Interviewer: The target is a Helicobacter ferrous iron transporter FeoA-like domain-containing protein: MTLYEGIEGQTYKIIQIKTPDETLAHRLLSLGLTKDSQIFLERFSSNKATLAIQINHSKLALRDSEAQIIIVEPL

The starting antibody Fv, numbered sequentially along each chain, is: VH: QVQLVESGGGLIQPGGSLRLSCAASGFTVSSYDMSWVRQAPGKGLEWVSVIYTSGLTSYADSVKGRFTISRDNSKNTLYLQMNSLRAEDTAVYYCARDSDEPIVLAYWGQGTLVTVSS VL: QSALTQPPSASGSPGQSVTISCTGTSSDDEGMGNLSWYQQHPGKAPKLMIYEVSNRPSGVPDRFSGSKSGNTASLTVSGLQAEDEADYYCSSVSVKLEGYVFGGGTKLTVL

Modelled complex:
């Protein structure tokens, strides 16, 4: 499943970043979004254009398009 | 070259309306998230509104219901319709383009001054 | 109150280093991982100096650096020059507010 399909308040394990765009993939990896990392989905914006996550004890916002390429499974 | 040129500012009485324009060049306005940011004289920066590439919009609470962000792709222009203006809306209004990947305001226009005064 | 707190002023002499702090003092959903820094000279538009905590856009000198520790981000200007005298704003993304949040700004004076 993608992170975008996730539920607020749930923790997921990252399986892979699925994109042909190597620059985007490298940027997301550099933010700590690596295979087997745990990601807490804190909330979506009301229009779901952005979402707040916690990764490696840091908070960051992602675009809906970024959440759609991050493949996860329930922890 | 990415350029953003704001226009439409001026002096208006409280309760009045103005429409700001931001002419974009060097990129297609519908391909990037676009924002308005304002700065009251001698004060800090305040985000006002965004239009996402999807066409979805968002507003700061201070302007919600009074301001409307829009774009005209045929003119490559971003707009801010400001209604029911108040003295606290007095500011320089900047048009800003978001980046492709990081969520950050990468490009800014030079601003247009809106003064709301009796 | 602002979710991002900056000192109102900072100063240093030419050639020295100055650090400007930006602290998220609320439990809001502002992403410190999205922390950016903008420079603004008087009468000019803001210019992006740092994005995602520590990255410099093309054309920004490497004497500008960013870092983060806990809930505090820092902009360090090394080799201070007269043209660095400006206002500096930190900014983050608020998913709750569906937009950007700016700190109150820091006026940097070069002595």
């Amino acid at each position: 499943m993608t992170l975008y399909e996730g539920i607020e308040g749930q923790t997921y394990k990252i399986i892979q970043i699925k994109t042909p765009d190597e620059t985007l993939a490298h940027r997301l990896l550099s933010l700590g979004l690596t295979k087997d990392s745990q990601i807490f989905l804190e909330r979506f914006s009301s229009n779901k254009a952005t979402l707040a996550i916690q990764i490696n004890h840091s908070k960051l916002a992602l675009r809906d398009s970024e959440a759609q390429i991050i493949i996860v499974e329930p922890l | 070259q990415v350029q953003l040129v704001e226009s439409g500012g001026g002096l208006i009485q409280p309760g009045g309306s103005l429409r700001l324009s931001c002419a974009a060049s060097g990129f297609t306005v519908s391909s990037y998230d676009m924002s308005w940011v304002r700065q009251a004289p001698g004060k800090g920066l305040e985000w006002v509104s965004v239009i996402y590439t999807s066409g979805l919009t968002s507003y700061a609470d201070s302007v919600k219901g009074r301001f409307t962000i829009s774009r005209d792709n045929s003119k490559n222009t971003l707009y801010l319709q400001m209604n029911s203006l108040r003295a606290e809306d007095t500011a320089v209004y900047y048009c800003a383009r978001d980046s492709d990947e990081p969520i950050v305001l990468a490009y800014w226009g030079q601003g247009t001054l809106v003064t709301v005064s009796s | 109150q602002s979710a991002l707190t900056q000192p109102p002023s900072a100063s240093g002499s030419p050639g020295q280093s100055v650090t400007i702090s930006c602290t998220g003092t609320s439990s809001d959903d502002e992403g410190m991982g999205n922390l950016s820094w903008y420079q603004q000279h008087p009468g000019k538009a803001p210019k992006l100096m740092i994005y995602e905590v520590s990255n410099r856009p093309s054309g920004v000198p490497d004497r500008f650096s960013g870092s983060k520790s806990g809930n505090t981000a820092s902009l360090t200007v090394s080799g201070l020059q007269a043209e660095d005298e400006a206002d500096y704003y930190c900014s983050s993304v608020s998913v709750k507010l569906e937009g950007y949040v700016f700190g109150g700004g820091t006026k940097l004076t070069v002595l």

Designer: All structures and outcomes here come from computational prediction, not from an assay.

Interviewer: Take H:Thr57Glu + L:Asn34Asp, where H: marks the heavy chain, L: the light, and unprefixed residues are the target's. H:Thr57 grazes Asn47; L:Asn34 packs against Leu60 and Ala61 and hydrogen-bonds to the Ala61 backbone. What would you expect for binding?

Designer: Probably weaker. H:Glu57 still grazes Asn47, while L:Asp34 loses the packing and hydrogen bond, perhaps because aspartate lacks the amide donor.

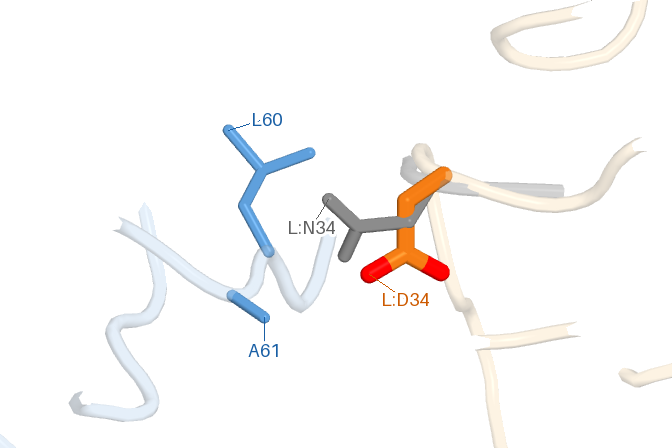
L:Asn34Asp beside Leu60 and Ala61, with the old side chain gray, the new orange and target residues blue. Here and below, any dashes link polar atoms that lie close in one sampled model; the discussion ignores those that don't recur across predictions.

Interviewer: In CDR-H3, H:Pro102 rests on Arg27, and H:Ile103 on Ala61, Leu62 and Arg63. Does H:Pro102Ala + H:Ile103Arg bind less or more avidly?

Designer: Less avidly, by prediction. H:Ala102 leaves Arg27. H:Arg103 hydrogen-bonds to Thr50 but gives up Ala61 and Leu62, and its positive charge probably repels Arg63.

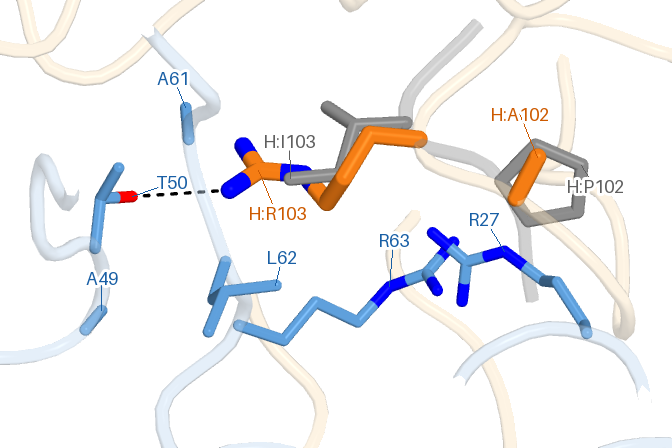
H:Pro102Ala + H:Ile103Arg with Arg27, Thr50 and Ala61 to Arg63.

Interviewer: Classify L:Asn34Asp + L:Val95Asn. L:Asn34 holds the Ala61 backbone; L:Val95, in CDR-L3, nestles among Arg43, Ser45, Thr50, Leu51, Ala52 and Ala61.

Designer: Predicted to be strongly affinity-reducing. No reliable pose emerges, so I can only infer that removing a hydrogen-bond donor and a snug hydrophobic group is costly.

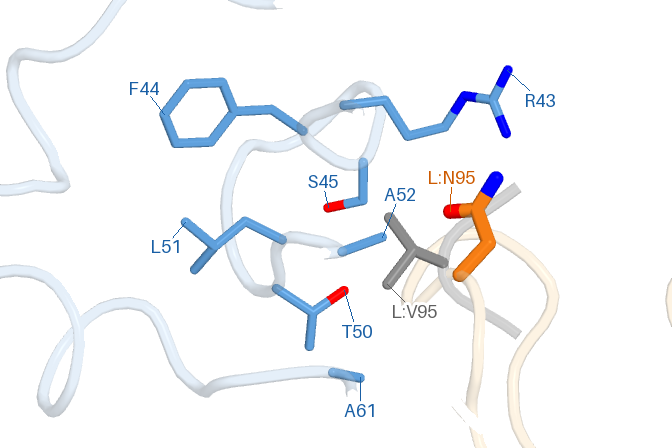
L:Val95Asn laid onto the earlier pose, near Arg43, Thr50 and Ala52.

Interviewer: What should L:Asn34Ile + L:Val95Leu do at those same sites?

Designer: Probably weaken binding greatly, again with no dependable pose. Isoleucine has no side-chain donor and leucine may not fit the valine's space, but their effects can't be separated.

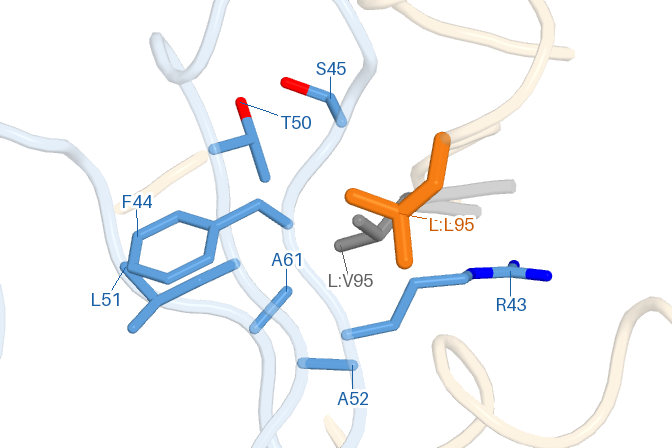
L:Val95Leu amid Arg43, Thr50, Leu51 and Ala52.

Interviewer: L:Ser27Tyr + L:Val95Tyr replaces that valine and a serine brushing Lys59. Less or more avid?

Designer: Far less, as modelled. L:Tyr27 finds no stable contact, and L:Tyr95 retains only Arg43 and Ala52. The ring may be too large for this site.

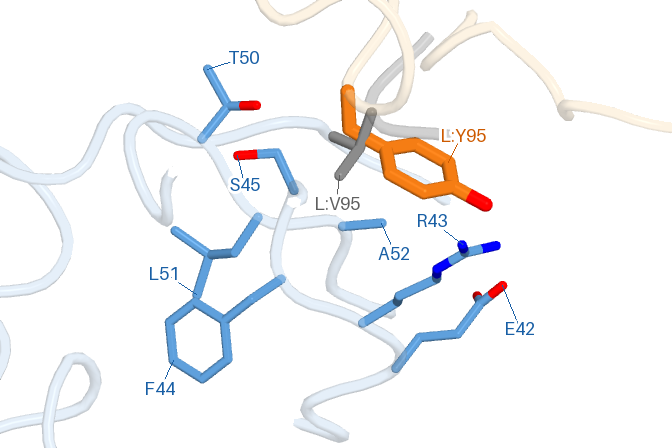
L:Val95Tyr near Arg43, Thr50 and Ala52.

Interviewer: How do you classify L:Gly31Ala? This CDR-L1 glycine skims Lys59 and Leu60.

Designer: Affinity-enhancing in the prediction, so it becomes the baseline. L:Ala31 packs against Lys59, Leu60 and Ala61, though L:Asn34 eases off Leu60. The methyl probably fills a small gap along this strand and may steady the loop.

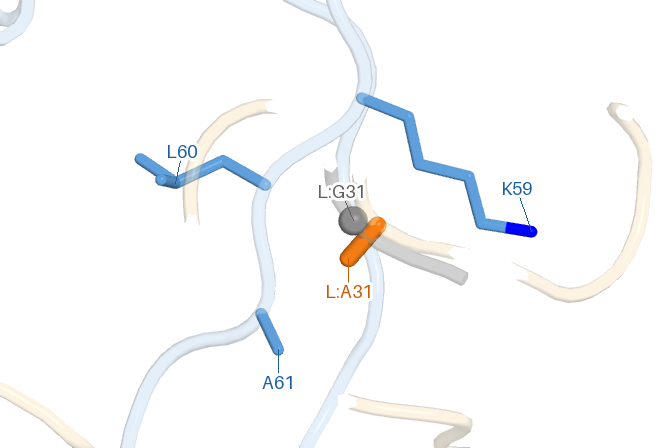
L:Gly31Ala against Lys59, Leu60 and Ala61.

Interviewer: H:Ser58 lightly touches Asn47, while L:Glu98 packs on Ser45 and hydrogen-bonds to Ser46. What do you expect from H:Ser58Leu + L:Glu98Asn?

Designer: Probably much weaker binding. Both new residues merely brush the target's loop, and the Ser46 hydrogen bonds disappear. A neutral amide or a greasy leucine may suit this polar loop poorly.

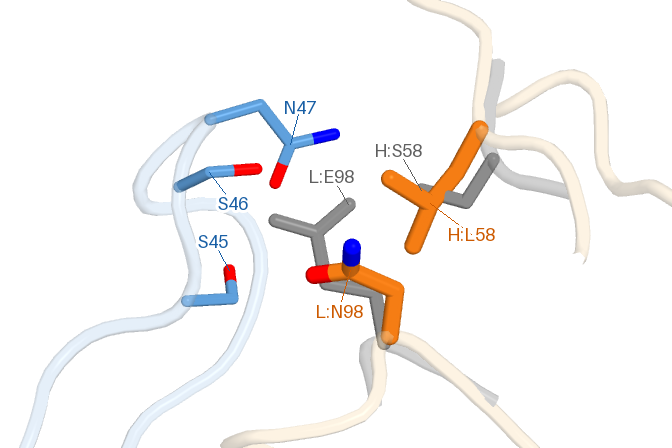
H:Ser58Leu + L:Glu98Asn around Ser45, Ser46 and Asn47.

Interviewer: L:Ala31 lies along Lys59 to Ala61, and L:Met32 pairs backbone to backbone with Lys59. Is L:Ala31Tyr + L:Met32Tyr less or more avid than the baseline?

Designer: Much less, the prediction says. L:Tyr31 shifts to Ala52, the backbone pairing breaks, and L:Lys68 loses its hydrogen bond to Ser58. The rings probably push the loop off the strand.

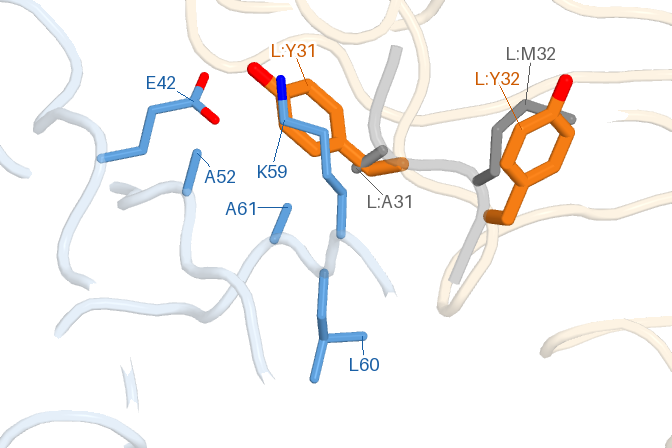
L:Ala31Tyr + L:Met32Tyr near Ala52 and Lys59 to Ala61.

Interviewer: Classify H:Ile103Phe + L:Glu98Asp. The isoleucine covers Ala61 to Arg63; the glutamate holds Ser45 and Ser46.

Designer: Predicted affinity-enhancing, and both mutations join the baseline. H:Phe103 extends the packing to Thr50, and H:Tyr52 gains Thr50 and Arg63. Yet L:Asp98 only skims the loop, and H:Asp98 loses its salt bridge to Arg63. Broader packing plausibly outweighs those losses, though neither mutation is isolated.

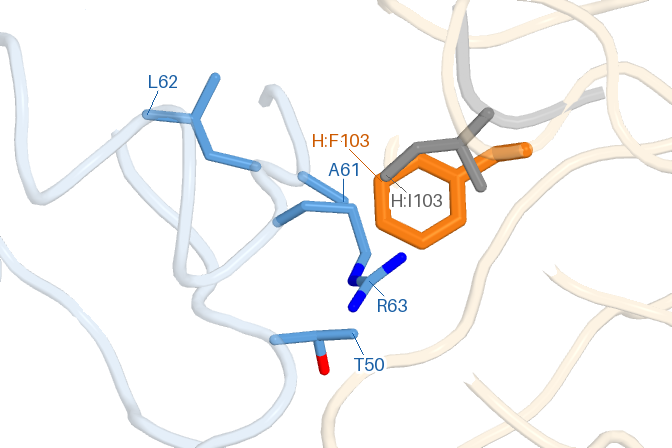
H:Ile103Phe with Thr50, Ala61, Leu62 and Arg63.

Interviewer: H:Pro102 now touches Arg27, Arg63 and Glu66, and L:Asp28 makes a backbone hydrogen bond with Lys59. What would H:Pro102Tyr + L:Asp28Trp do?

Designer: Probably weaken binding sharply. L:Trp28 keeps that bond. H:Tyr102 keeps Arg27 and forms a backbone hydrogen bond with Arg63, but stops packing on Arg63 and Glu66. Losing proline's rigidity may reshape CDR-H3, although the tryptophan could contribute.

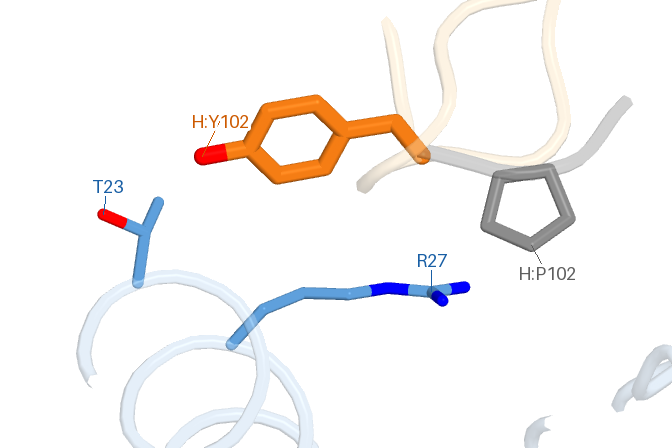
H:Pro102Tyr near Thr23 and Arg27, with the old binder laid onto the new pose.

Interviewer: H:Ser54Asn + L:Asp28Gln changes that same aspartate and a CDR-H2 serine with no lasting contact. Less or more avid?

Designer: More avid as computed, making this the baseline. H:Asn54 hydrogen-bonds to Asp64, and L:Gln28 preserves the Lys59 bond. The longer amide's reach could explain the gain, as could removing an acid from a loop whose L:Asp29 now approaches Glu42.

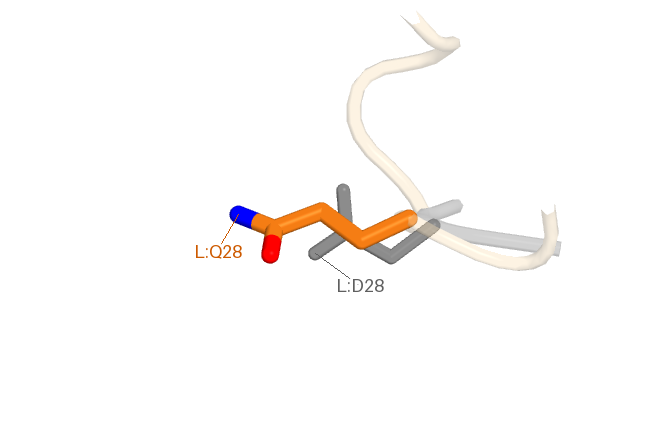
L:Asp28Gln, with no target residue close enough to draw.

Interviewer: Where does H:Phe103Leu + L:Asn34Gln fall? The phenylalanine spans Thr50 and Ala61 to Arg63; the asparagine contacts Leu60 and Ala61.

Designer: Affinity-reducing, by prediction. L:Gln34 keeps the packing and hydrogen bond, but H:Leu103 loses Thr50 and Leu62, and L:Ala31 slips off Lys59. Leucine may cover too little surface, or the longer glutamine may nudge CDR-L1.

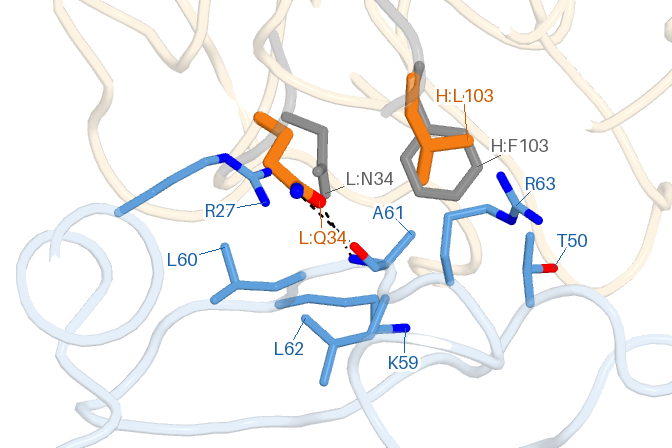
H:Phe103Leu + L:Asn34Gln with Thr50 and Lys59 to Arg63.

Interviewer: H:Asp33, in CDR-H1, forms a salt bridge with Arg63. What do you expect of H:Asp33Glu?

Designer: Probably weaker binding. The bridge survives and packing on Arg63 is added, so the contacts don't explain it. Perhaps the shorter acid simply fits with less strain.

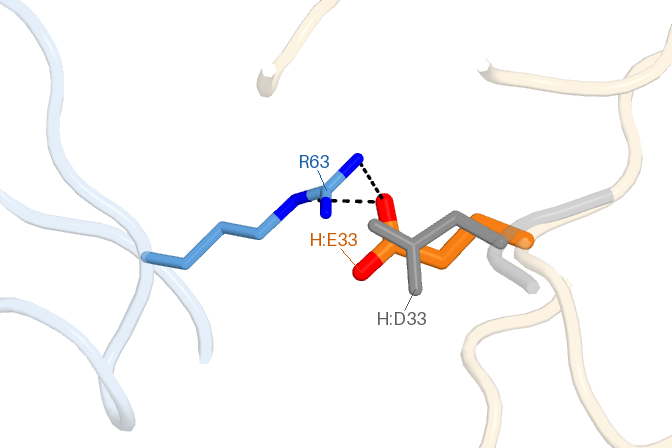
H:Asp33Glu beside Arg63.

Interviewer: H:Glu101 leans on the helix residue Arg27. Does H:Glu101Gln bind less or more avidly?

Designer: About equally in the model, so the baseline stands. Glutamine packs there too, suggesting that the charge matters little in this design.

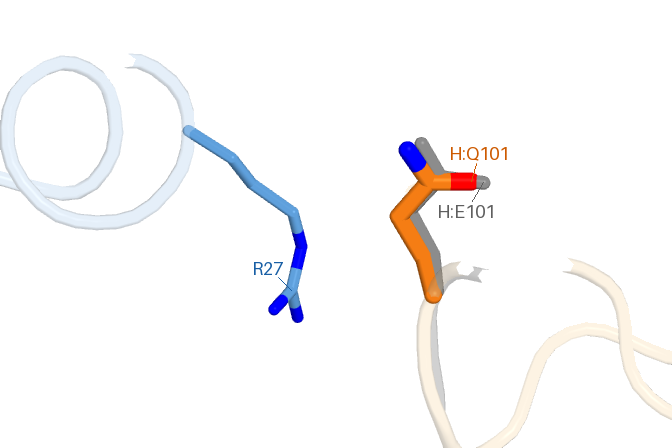
H:Glu101Gln beside Arg27.

Interviewer: Classify H:Tyr52Leu + H:Asn54Trp. The tyrosine covers Ala49, Thr50 and Arg63; the asparagine bonds to Asp64.

Designer: Predicted affinity-reducing. H:Leu52 keeps only Arg63, and H:Trp54 grazes Ala49 and Asp64 without the hydrogen bond. New hydrogen bonds from L:Asp98 apparently don't compensate.

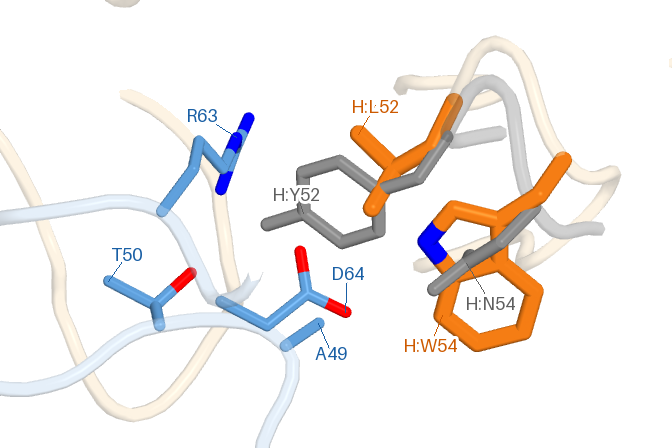
H:Tyr52Leu + H:Asn54Trp near Ala49, Thr50, Arg63 and Asp64.

Interviewer: Which design is best overall?

Designer: The one carrying H:Ser54Asn + H:Ile103Phe + L:Asp28Gln + L:Gly31Ala + L:Glu98Asp. It has a confident modelled interface and is predicted to bind far better than the start.

Its sequence is: VH: QVQLVESGGGLIQPGGSLRLSCAASGFTVSSYDMSWVRQAPGKGLEWVSVIYTNGLTSYADSVKGRFTISRDNSKNTLYLQMNSLRAEDTAVYYCARDSDEPFVLAYWGQGTLVTVSS VL: QSALTQPPSASGSPGQSVTISCTGTSSQDEAMGNLSWYQQHPGKAPKLMIYEVSNRPSGVPDRFSGSKSGNTASLTVSGLQAEDEADYYCSSVSVKLDGYVFGGGTKLTVL

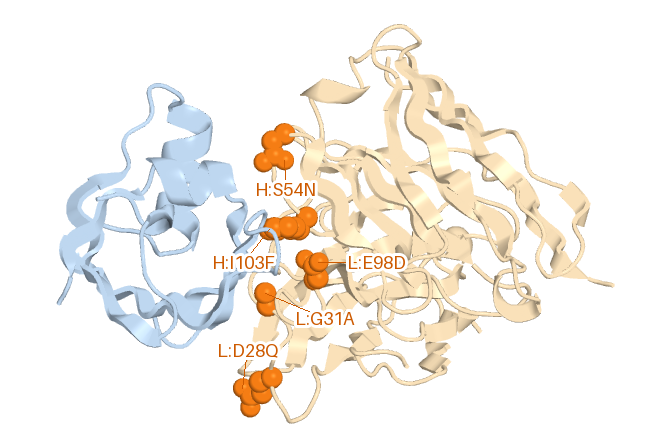
The final complex, target pale blue and binder pale orange, with changed side chains as orange spheres.

Interviewer: What does this target want from a binder?

Designer: The predictions favor a close fit along its Lys59 to Arg63 strand: backbone hydrogen bonds from CDR-L1, a small L:Ala31, and an amide at L:Asn34. Around Thr50 and Arg63, they favor aromatic H:Phe103 and H:Tyr52, rigid H:Pro102 and the short acid H:Asp33. Compact L:Val95 suits the patch between Arg43 and Ala52. At the edges, they favor H:Asn54 facing Asp64 and an acid, L:Asp98, by Ser46, while H:Glu101 tolerates losing its charge.

They discourage bulky rings where CDR-L1 meets the strand, replacing L:Val95, lengthening H:Asp33 and bringing positive charge near Arg63. Most of these preferences rest on paired mutations, so individual assignments remain inferences.